# Redesigning a nanobody against an Acidithiobacillaceae transcriptional regulator

The target is a transcriptional regulator from Acidithiobacillaceae, or possibly one domain of it.

Target sequence: MNLISYLDEFGNSALAQALGVTPSLISQWKTGRRNISPESAIRIERATAGAVTRAELRPDIFGPLHHEPQDRGAA

Starting nanobody, numbered sequentially along the chain: QVQLQESGGGLVMTGGSLRLSCAVSGRTRGIFAYAWFRQAPGKEREFVSGMFVASGRTYSADSVKDRFTISRDKTKNTVYLQMNSLKPEDTAVYYCAATKIVGADVLTNIGAYAYWGQGTQVTVSS

Modelled complex:
Amino acid sequence: MNLISYLDEFGNSALAQALGVTPSLISQWKTGRRNISPESAIRIERATAGAVTRAELRPDIFGPLHHEPQDRGAA
Amino acid sequence: QVQLQESGGGLVMTGGSLRLSCAVSGRTRGIFAYAWFRQAPGKEREFVSGMFVASGRTYSADSVKDRFTISRDKTKNTVYLQMNSLKPEDTAVYYCAATKIVGADVLTNIGAYAYWGQGTQVTVSS
Repeated sequence: MNLISYLDEFGNSALAQALGVTPSLISQWKTGRRNISPESAIRIERATAGAVTRAELRPDIFGPLHHEPQDRGAA
Repeated sequence: QVQLQESGGGLVMTGGSLRLSCAVSGRTRGIFAYAWFRQAPGKEREFVSGMFVASGRTYSADSVKDRFTISRDKTKNTVYLQMNSLKPEDTAVYYCAATKIVGADVLTNIGAYAYWGQGTQVTVSS
């Protein structure tokens, strides 16, 4: 699930406590005011037990489309 | 406030099956995980099987891994424990529990669970 939907259901404070960060940082990630580092994306995935994945948070780094072009001739 | 109520316990023969139910009500928003714990006479309460709500991923203790399955019906807001191939050593009071504490290590941590049912007795006879 995406981070916005996760935080709407589970709240900012619980995730902030699990990560050892401020609720303000969580809010900045939610609104896009601050980029989520690759390291933070991994930590969010682990803390949420896979509910919010690193590929969802940083598709430019962890997404399947980053590594291979779409196969337009075979598909 | 979250209320949990177990049902489905009883007497069953070795090798038999039971399905436990846990009806969940109250302020259920923000529940991170559900789990089943059990307590045999003279023993400590122990983790049996658990589920992360958001991902649906499940884990079971090694002693029950291939025999017990936790599941959830979101529509009925009910958590289940399917118990197959039951053995006399599975005899215990089974408790449903819930937590709003977030973390990968939370699932098996009995101290993370603030909400508990009253328990249901499972007795497996030879």

Every structure and every effect on binding described here is a computed prediction, not a measurement.

## Step 1: F52Y+S55R

In the binder's CDR2, Phe52 rests against target Ala49, while Ser55 grazes Ala49 and Ala51. With F52Y+S55R, the target is predicted to find the binder an essentially unchanged partner.

Tyr52 keeps the Ala49 contact. Arg55 hydrogen-bonds to the target's Gly50 backbone and leans on Ala51, but binder Ala54 loses target Tyr6, so gains and losses may cancel. The starting design remains the reference.

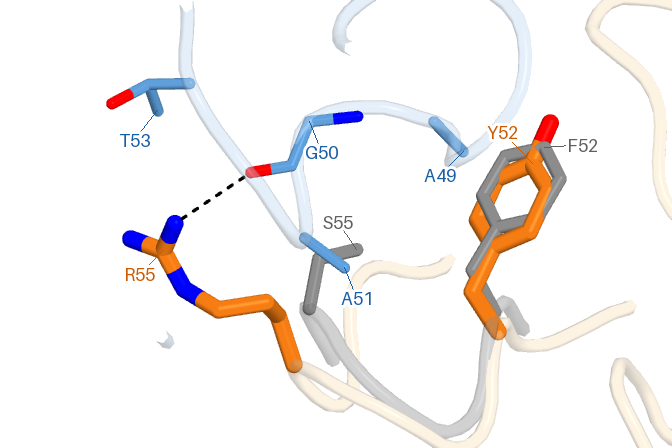
F52Y+S55R near target Ala49, Gly50 and Ala51, with old side chains in gray, new ones in orange and target residues in blue. Here and below, any dashes link polar atoms that lie close in one sampled model; the discussion ignores those that don't recur across predictions.

## Step 2: F52Y+A104G+N109D

Binder Phe52 lies against target Ala49. In CDR3, Ala104 brushes target Arg46 and Ala47, and Asn109 has no lasting contact. Here the three replacements raise predicted binding and become the reference.

Tyr52 still meets Ala49, and Asp109 makes no regular contact. Gly104 forms a backbone-to-backbone hydrogen bond with target Arg46, perhaps because glycine lets the loop approach more closely. That is a plausible explanation, but no replacement can be credited alone.

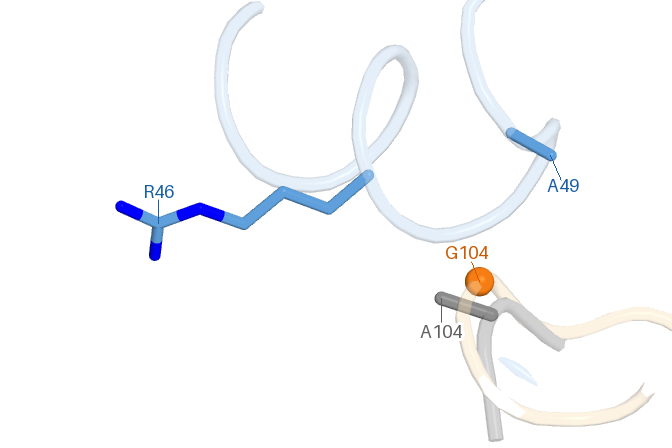
A104G beside target Arg46 and Ala49.

## Step 3: V102A

Binder Val102 presses against the target's helical Ala14, Ala18 and Ala47. The V102A change helps modelled binding and is carried forward.

Ala102 only skims those alanines and Tyr6. Less contact can be an advantage: branched valine may crowd this spot, whereas a methyl group could let the loop settle.

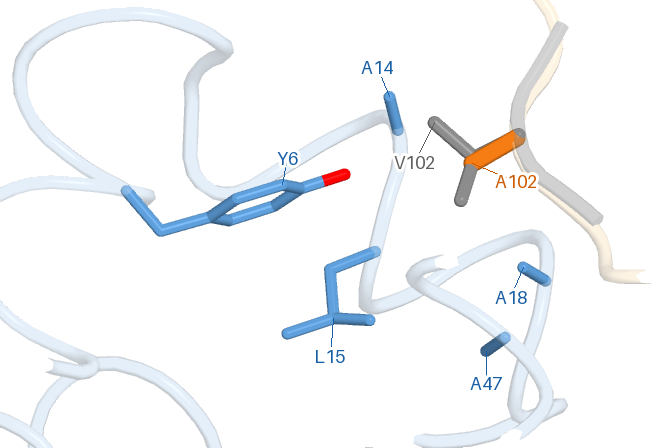
V102A among target Tyr6, Ala14, Ala18 and Ala47.

## Step 4: G104P

Binder Gly104 shares a backbone hydrogen bond with target Arg46. If G104P is applied, binding is expected to go down sharply.

Pro104 touches Arg46, but the bond is gone. Proline lacks an amide hydrogen and restricts backbone shape, and either could explain the loss. The reference keeps glycine.

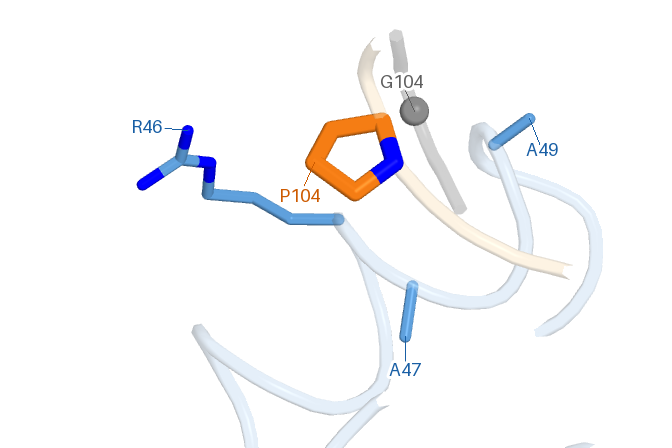
G104P near target Arg46, Ala47 and Ala49.

## Step 5: Y52L+V53L+A54L

Binder Tyr52 contacts target Ala49, Val53 contacts Phe10, and Ala54 meets both Tyr6 and Phe10. Should all three become leucine, predicted recognition deteriorates severely.

The binder can no longer be placed reliably, so there are no new contacts to read. Losing a ring while enlarging two neighbours may spoil the fit of CDR2. The reference stands.

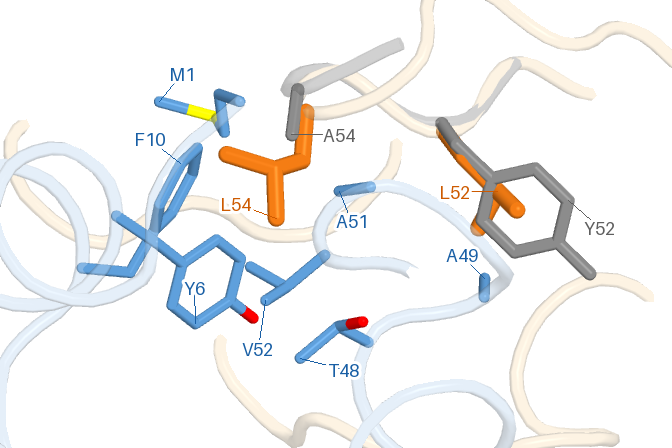
Y52L and A54L, laid onto the reference pose, near target Tyr6, Phe10 and Ala49.

## Step 6: R29K

In CDR1, binder Arg29 hydrogen-bonds to the backbone of target Asp8. With R29K, computed affinity holds roughly steady.

Lys29 gives up that bond and lies along target Glu9 instead. Both side chains are long and positive, which probably suits this acidic patch about equally. Arginine stays in the reference.

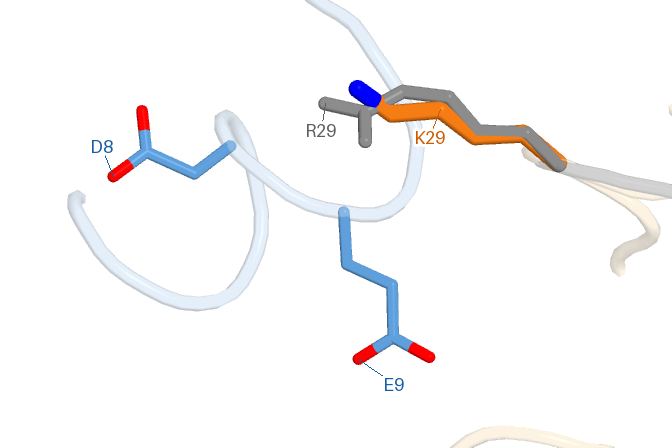
R29K beside target Asp8 and Glu9.

## Step 7: G103S

Binder Gly103 is hydrogen-bonded to target Ala47, backbone to backbone. If G103S is introduced, the target should find the binder a looser partner, according to the prediction.

Ser103 merely brushes Ala47. The Gly104 bond to target Arg46 also disappears, as does the Val53 contact with target Phe10. Binder Arg29 gains a salt bridge and Gly30 a hydrogen bond with target Glu9, and binder Phe32 reaches Tyr6, but these do not compensate. Even a small side chain seems to disturb the close backbone pairing, and serine is not kept.

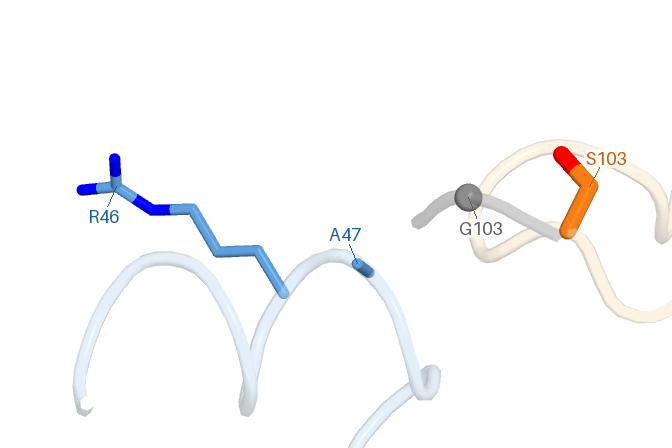
G103S next to target Arg46 and Ala47.

## Step 8: F32Y

Binder Phe32, in CDR1, sits against target Thr48. Here F32Y lowers predicted binding drastically and is dropped.

No dependable arrangement of the complex emerges. Tyrosine adds only a hydroxyl, which suggests that the ring's tip has little spare room or no partner for a polar group.

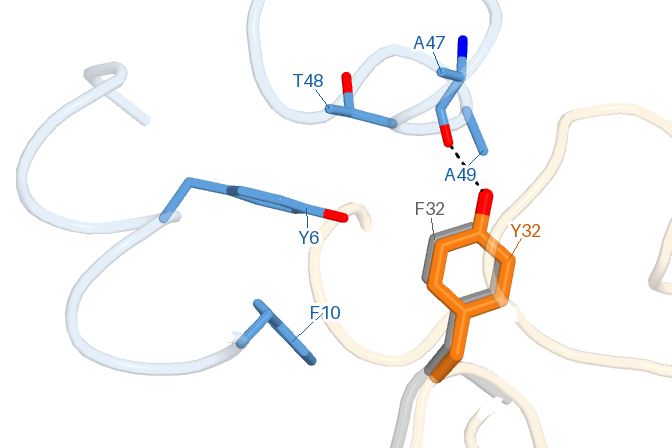
F32Y near target Tyr6, Phe10 and Thr48.

## Step 9: V53T

Binder Val53 leans on target Phe10. The V53T change helps predicted binding and enters the reference.

Thr53 touches Phe10 only lightly. Threonine keeps valine's branched shape and might suit a partly exposed position better, though the contacts do not explain the gain.

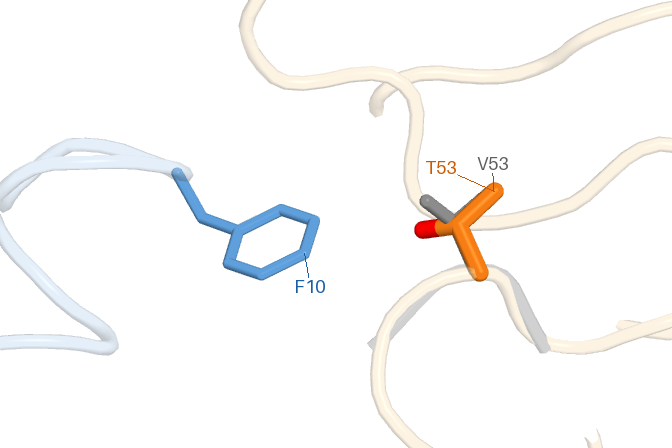
V53T beside target Phe10.

## Step 10: Y52W+A102F

Binder Tyr52 rests on target Ala49, and Ala102 skims Tyr6, Ala14, Ala18 and Ala47. If Y52W+A102F is applied, modelled binding goes down steeply.

The placement of the binder becomes uncertain. Phenylalanine may be too large where trimming valine helped, but tryptophan could also contribute. Neither is retained.

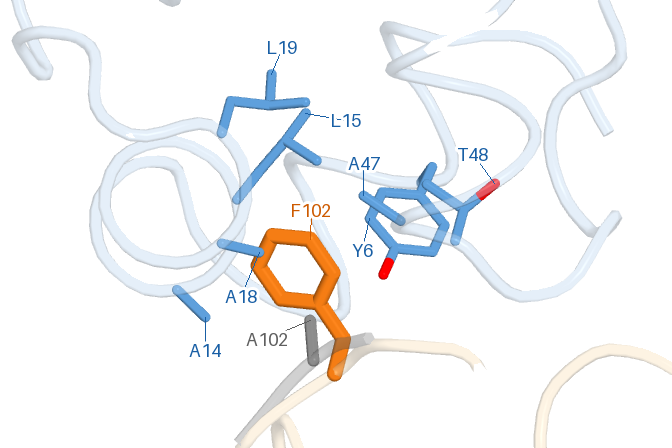
A102F, laid onto the reference pose, among target Tyr6, Ala14, Ala18 and Ala47.

## Step 11: F32P

The ring of binder Phe32 contacts target Thr48. Should F32P be made, recognition is expected to deteriorate greatly.

The prediction settles on no clear binding mode. Proline removes the aromatic surface and constrains CDR1, and both may matter. The reference is unchanged.

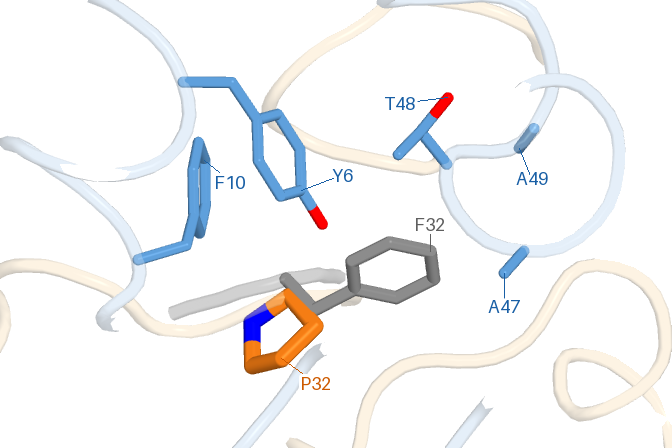
F32P near target Tyr6, Phe10 and Thr48.

## Step 12: A102L

Binder Ala102 lightly contacts target Tyr6, Ala14, Ala18 and Ala47. With A102L, computed affinity falls a long way.

Leu102 presses into Tyr6, Ala14 and Leu15, while a backbone hydrogen bond that the reference makes between binder Gly30 and target Glu9 is lost. The extra bulk probably shifts the binder, at a cost elsewhere. Alanine stays.

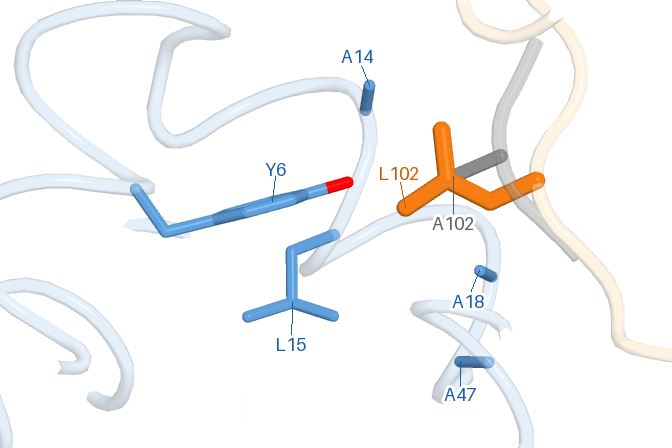
A102L among target Tyr6, Ala14, Leu15 and Ala18.

## Step 13: F32N

Binder Phe32 lies against target Thr48. If F32N is engineered in, the binder is predicted to be a much looser partner.

Asn32 only grazes target Phe10, and the bond from binder Gly30 to Glu9 is lost. In CDR2, Ser55 gains a hydrogen bond to the target's Ala49 backbone and a contact with Ala51, and Arg57 settles against Ala49. These apparently cannot replace a large nonpolar ring, so the reference stands.

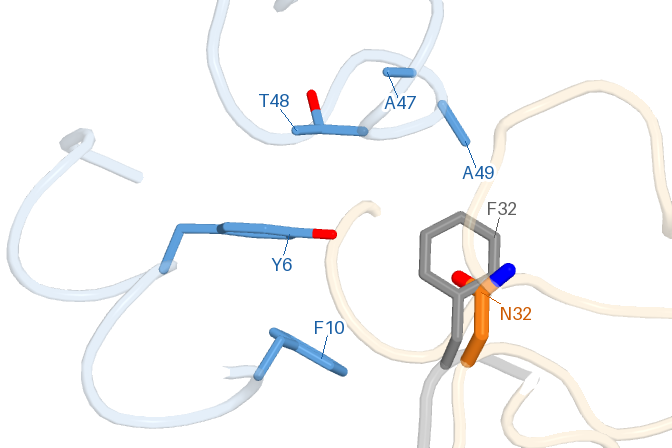
F32N near target Phe10, Thr48 and Ala49.

## Step 14: R29S+R57Y

Binder Arg29 and Arg57 hydrogen-bond to the target backbone at Asp8 and Ala49, respectively. Here R29S+R57Y lowers modelled binding severely and is discarded.

The complex has no trustworthy geometry. Removing two long, positive hydrogen-bond donors may loosen both loops, but their shares of the loss cannot be separated.

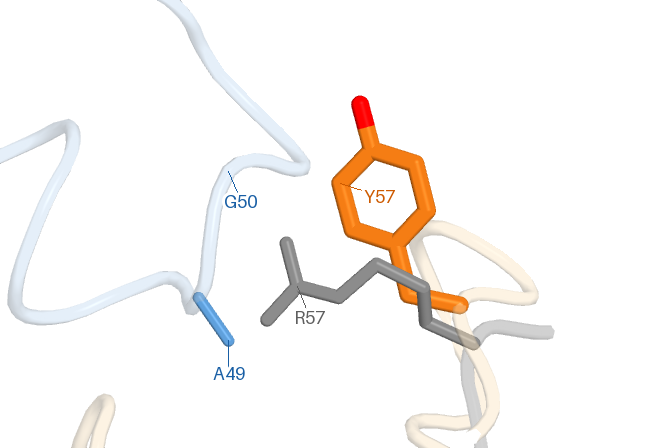
R57Y beside target Ala49 and Gly50.

## Step 15: A102R+G103P

Binder Ala102 skims target Tyr6, Ala14, Ala18 and Ala47, and Gly103 bonds to the Ala47 backbone. The A102R+G103P change badly hurts predicted binding and is not kept.

The binder finds no well-defined position. Arginine brings bulk and charge to a tight nonpolar spot, and proline probably disrupts the backbone pairing. Either might suffice.

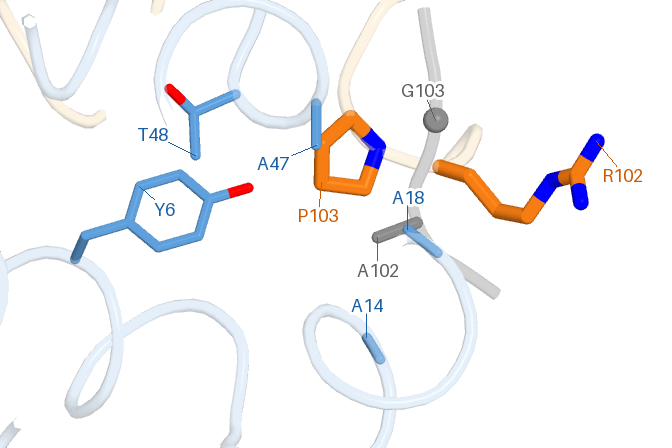
A102R+G103P near target Tyr6, Ala14, Ala18 and Ala47.

## Step 16: Y52L

Binder Tyr52 rests against target Ala49. If Y52L is applied alone, binding is expected to drop sharply.

Leu52 still contacts Ala49, so the contacts alone do not explain the result. A flat ring may cover this target loop, or support the binder's own loops, better than leucine does. The reference keeps tyrosine.

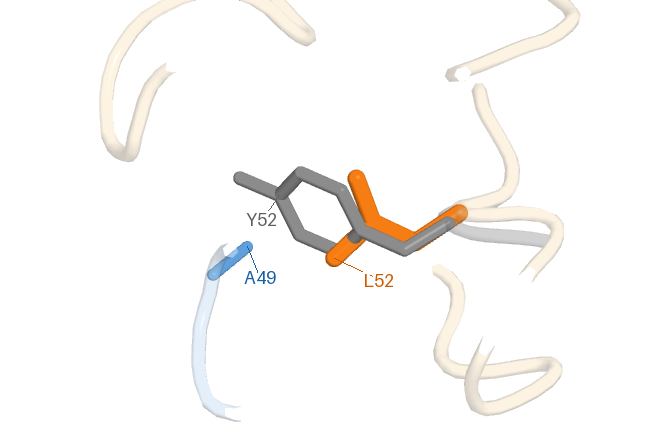
Y52L beside target Ala49.

## Step 17: F32T

Binder Phe32 meets target Thr48. Should F32T be made, predicted recognition deteriorates.

Thr32 contacts target Phe10 instead. Binder Ala54 gains Tyr6, and Ser55 bonds to the Ala49 backbone and leans on Ala51. Threonine costs less than the other replacements here, perhaps because it keeps some nonpolar contact, but phenylalanine stays.

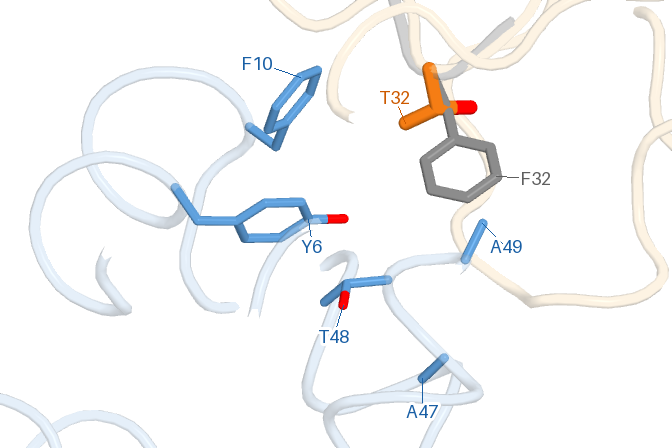
F32T near target Tyr6, Phe10 and Thr48.

## Step 18: R29K+A112K

Binder Arg29 hydrogen-bonds to the target's Asp8 backbone, while Ala112 in CDR3 has no persistent contact. With R29K+A112K, computed affinity rises, and the pair joins the reference.

Lys29 now both keeps the Asp8 bond and lies along Glu9, while Lys112 makes no regular contact. R29K alone was neutral in step 6, so Lys112 may act indirectly. However, the reference has since gained Thr53, which leaves the credit uncertain.

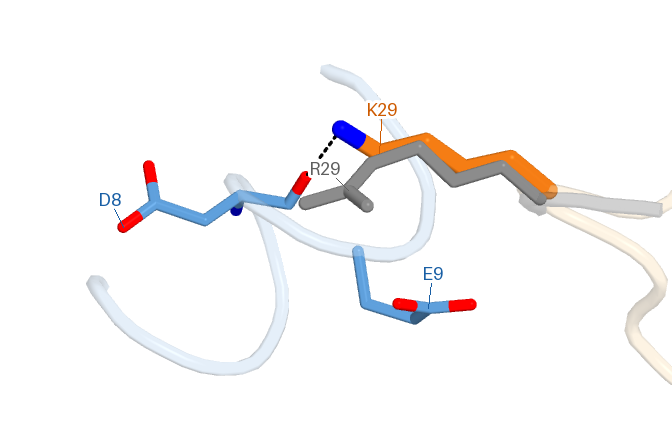
R29K beside target Asp8 and Glu9.

## Step 19: A54K

Binder Ala54 sits against target Phe10. If A54K is introduced, the target is predicted to find the binder a far looser partner.

No reliable pose results. A long, charged side chain probably fits poorly against this aromatic patch, and the reference keeps alanine.

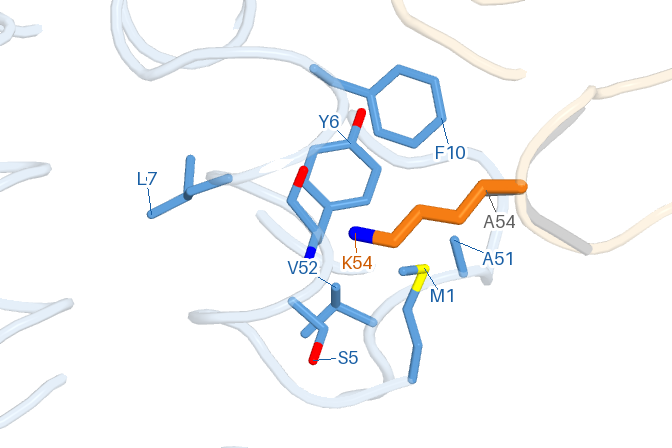
A54K, laid onto the reference pose, near target Tyr6, Leu7 and Phe10.

## The final design

The best design is the reference from step 18, carrying R29K+F52Y+V53T+V102A+A104G+N109D+A112K. It is predicted to bind far better than the starting nanobody, with a confidently modelled interface.

Final sequence: QVQLQESGGGLVMTGGSLRLSCAVSGRTKGIFAYAWFRQAPGKEREFVSGMYTASGRTYSADSVKDRFTISRDKTKNTVYLQMNSLKPEDTAVYYCAATKIAGGDVLTDIGKYAYWGQGTQVTVSS

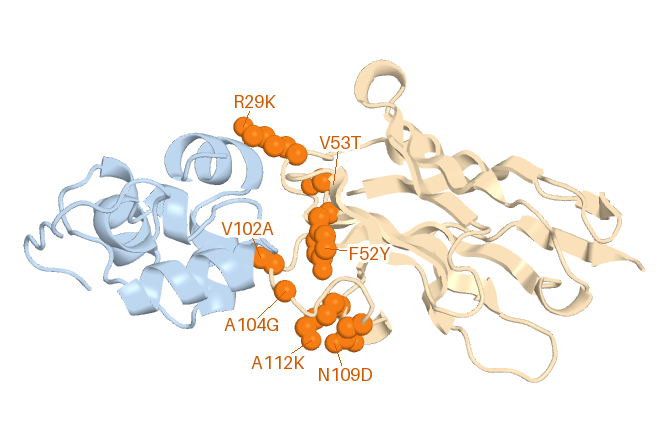
The final complex, with the target in pale blue, the binder in pale orange and side chains that differ from the start as orange spheres.

## What this target wants from a binder

The predictions favor a compact CDR3 that pairs with the target's backbone. Binder Gly103 and Gly104 bond to target Ala47 and Arg46, while alanine is the best residue tried at 102, facing target Ala14 and Ala18.

They also favor rings at two binder positions: phenylalanine at 32 against target Thr48, and tyrosine or possibly phenylalanine at 52 against target Ala49. Near target Phe10, small Ala54 and lightly touching Thr53 fare best. At the target's acidic Asp8 and Glu9, lysine or arginine suits binder position 29, alongside a backbone bond from Gly30. Asp109 and Lys112 arrived with predicted gains, but their own contributions are unresolved.

The modelled results argue against bulk at binder positions 54 and 102, serine or proline in the glycine pair, leucine at 52, and every replacement tried for Phe32, even tyrosine. On this target, a close fit that preserves backbone hydrogen bonds appears to matter more than added side-chain contact.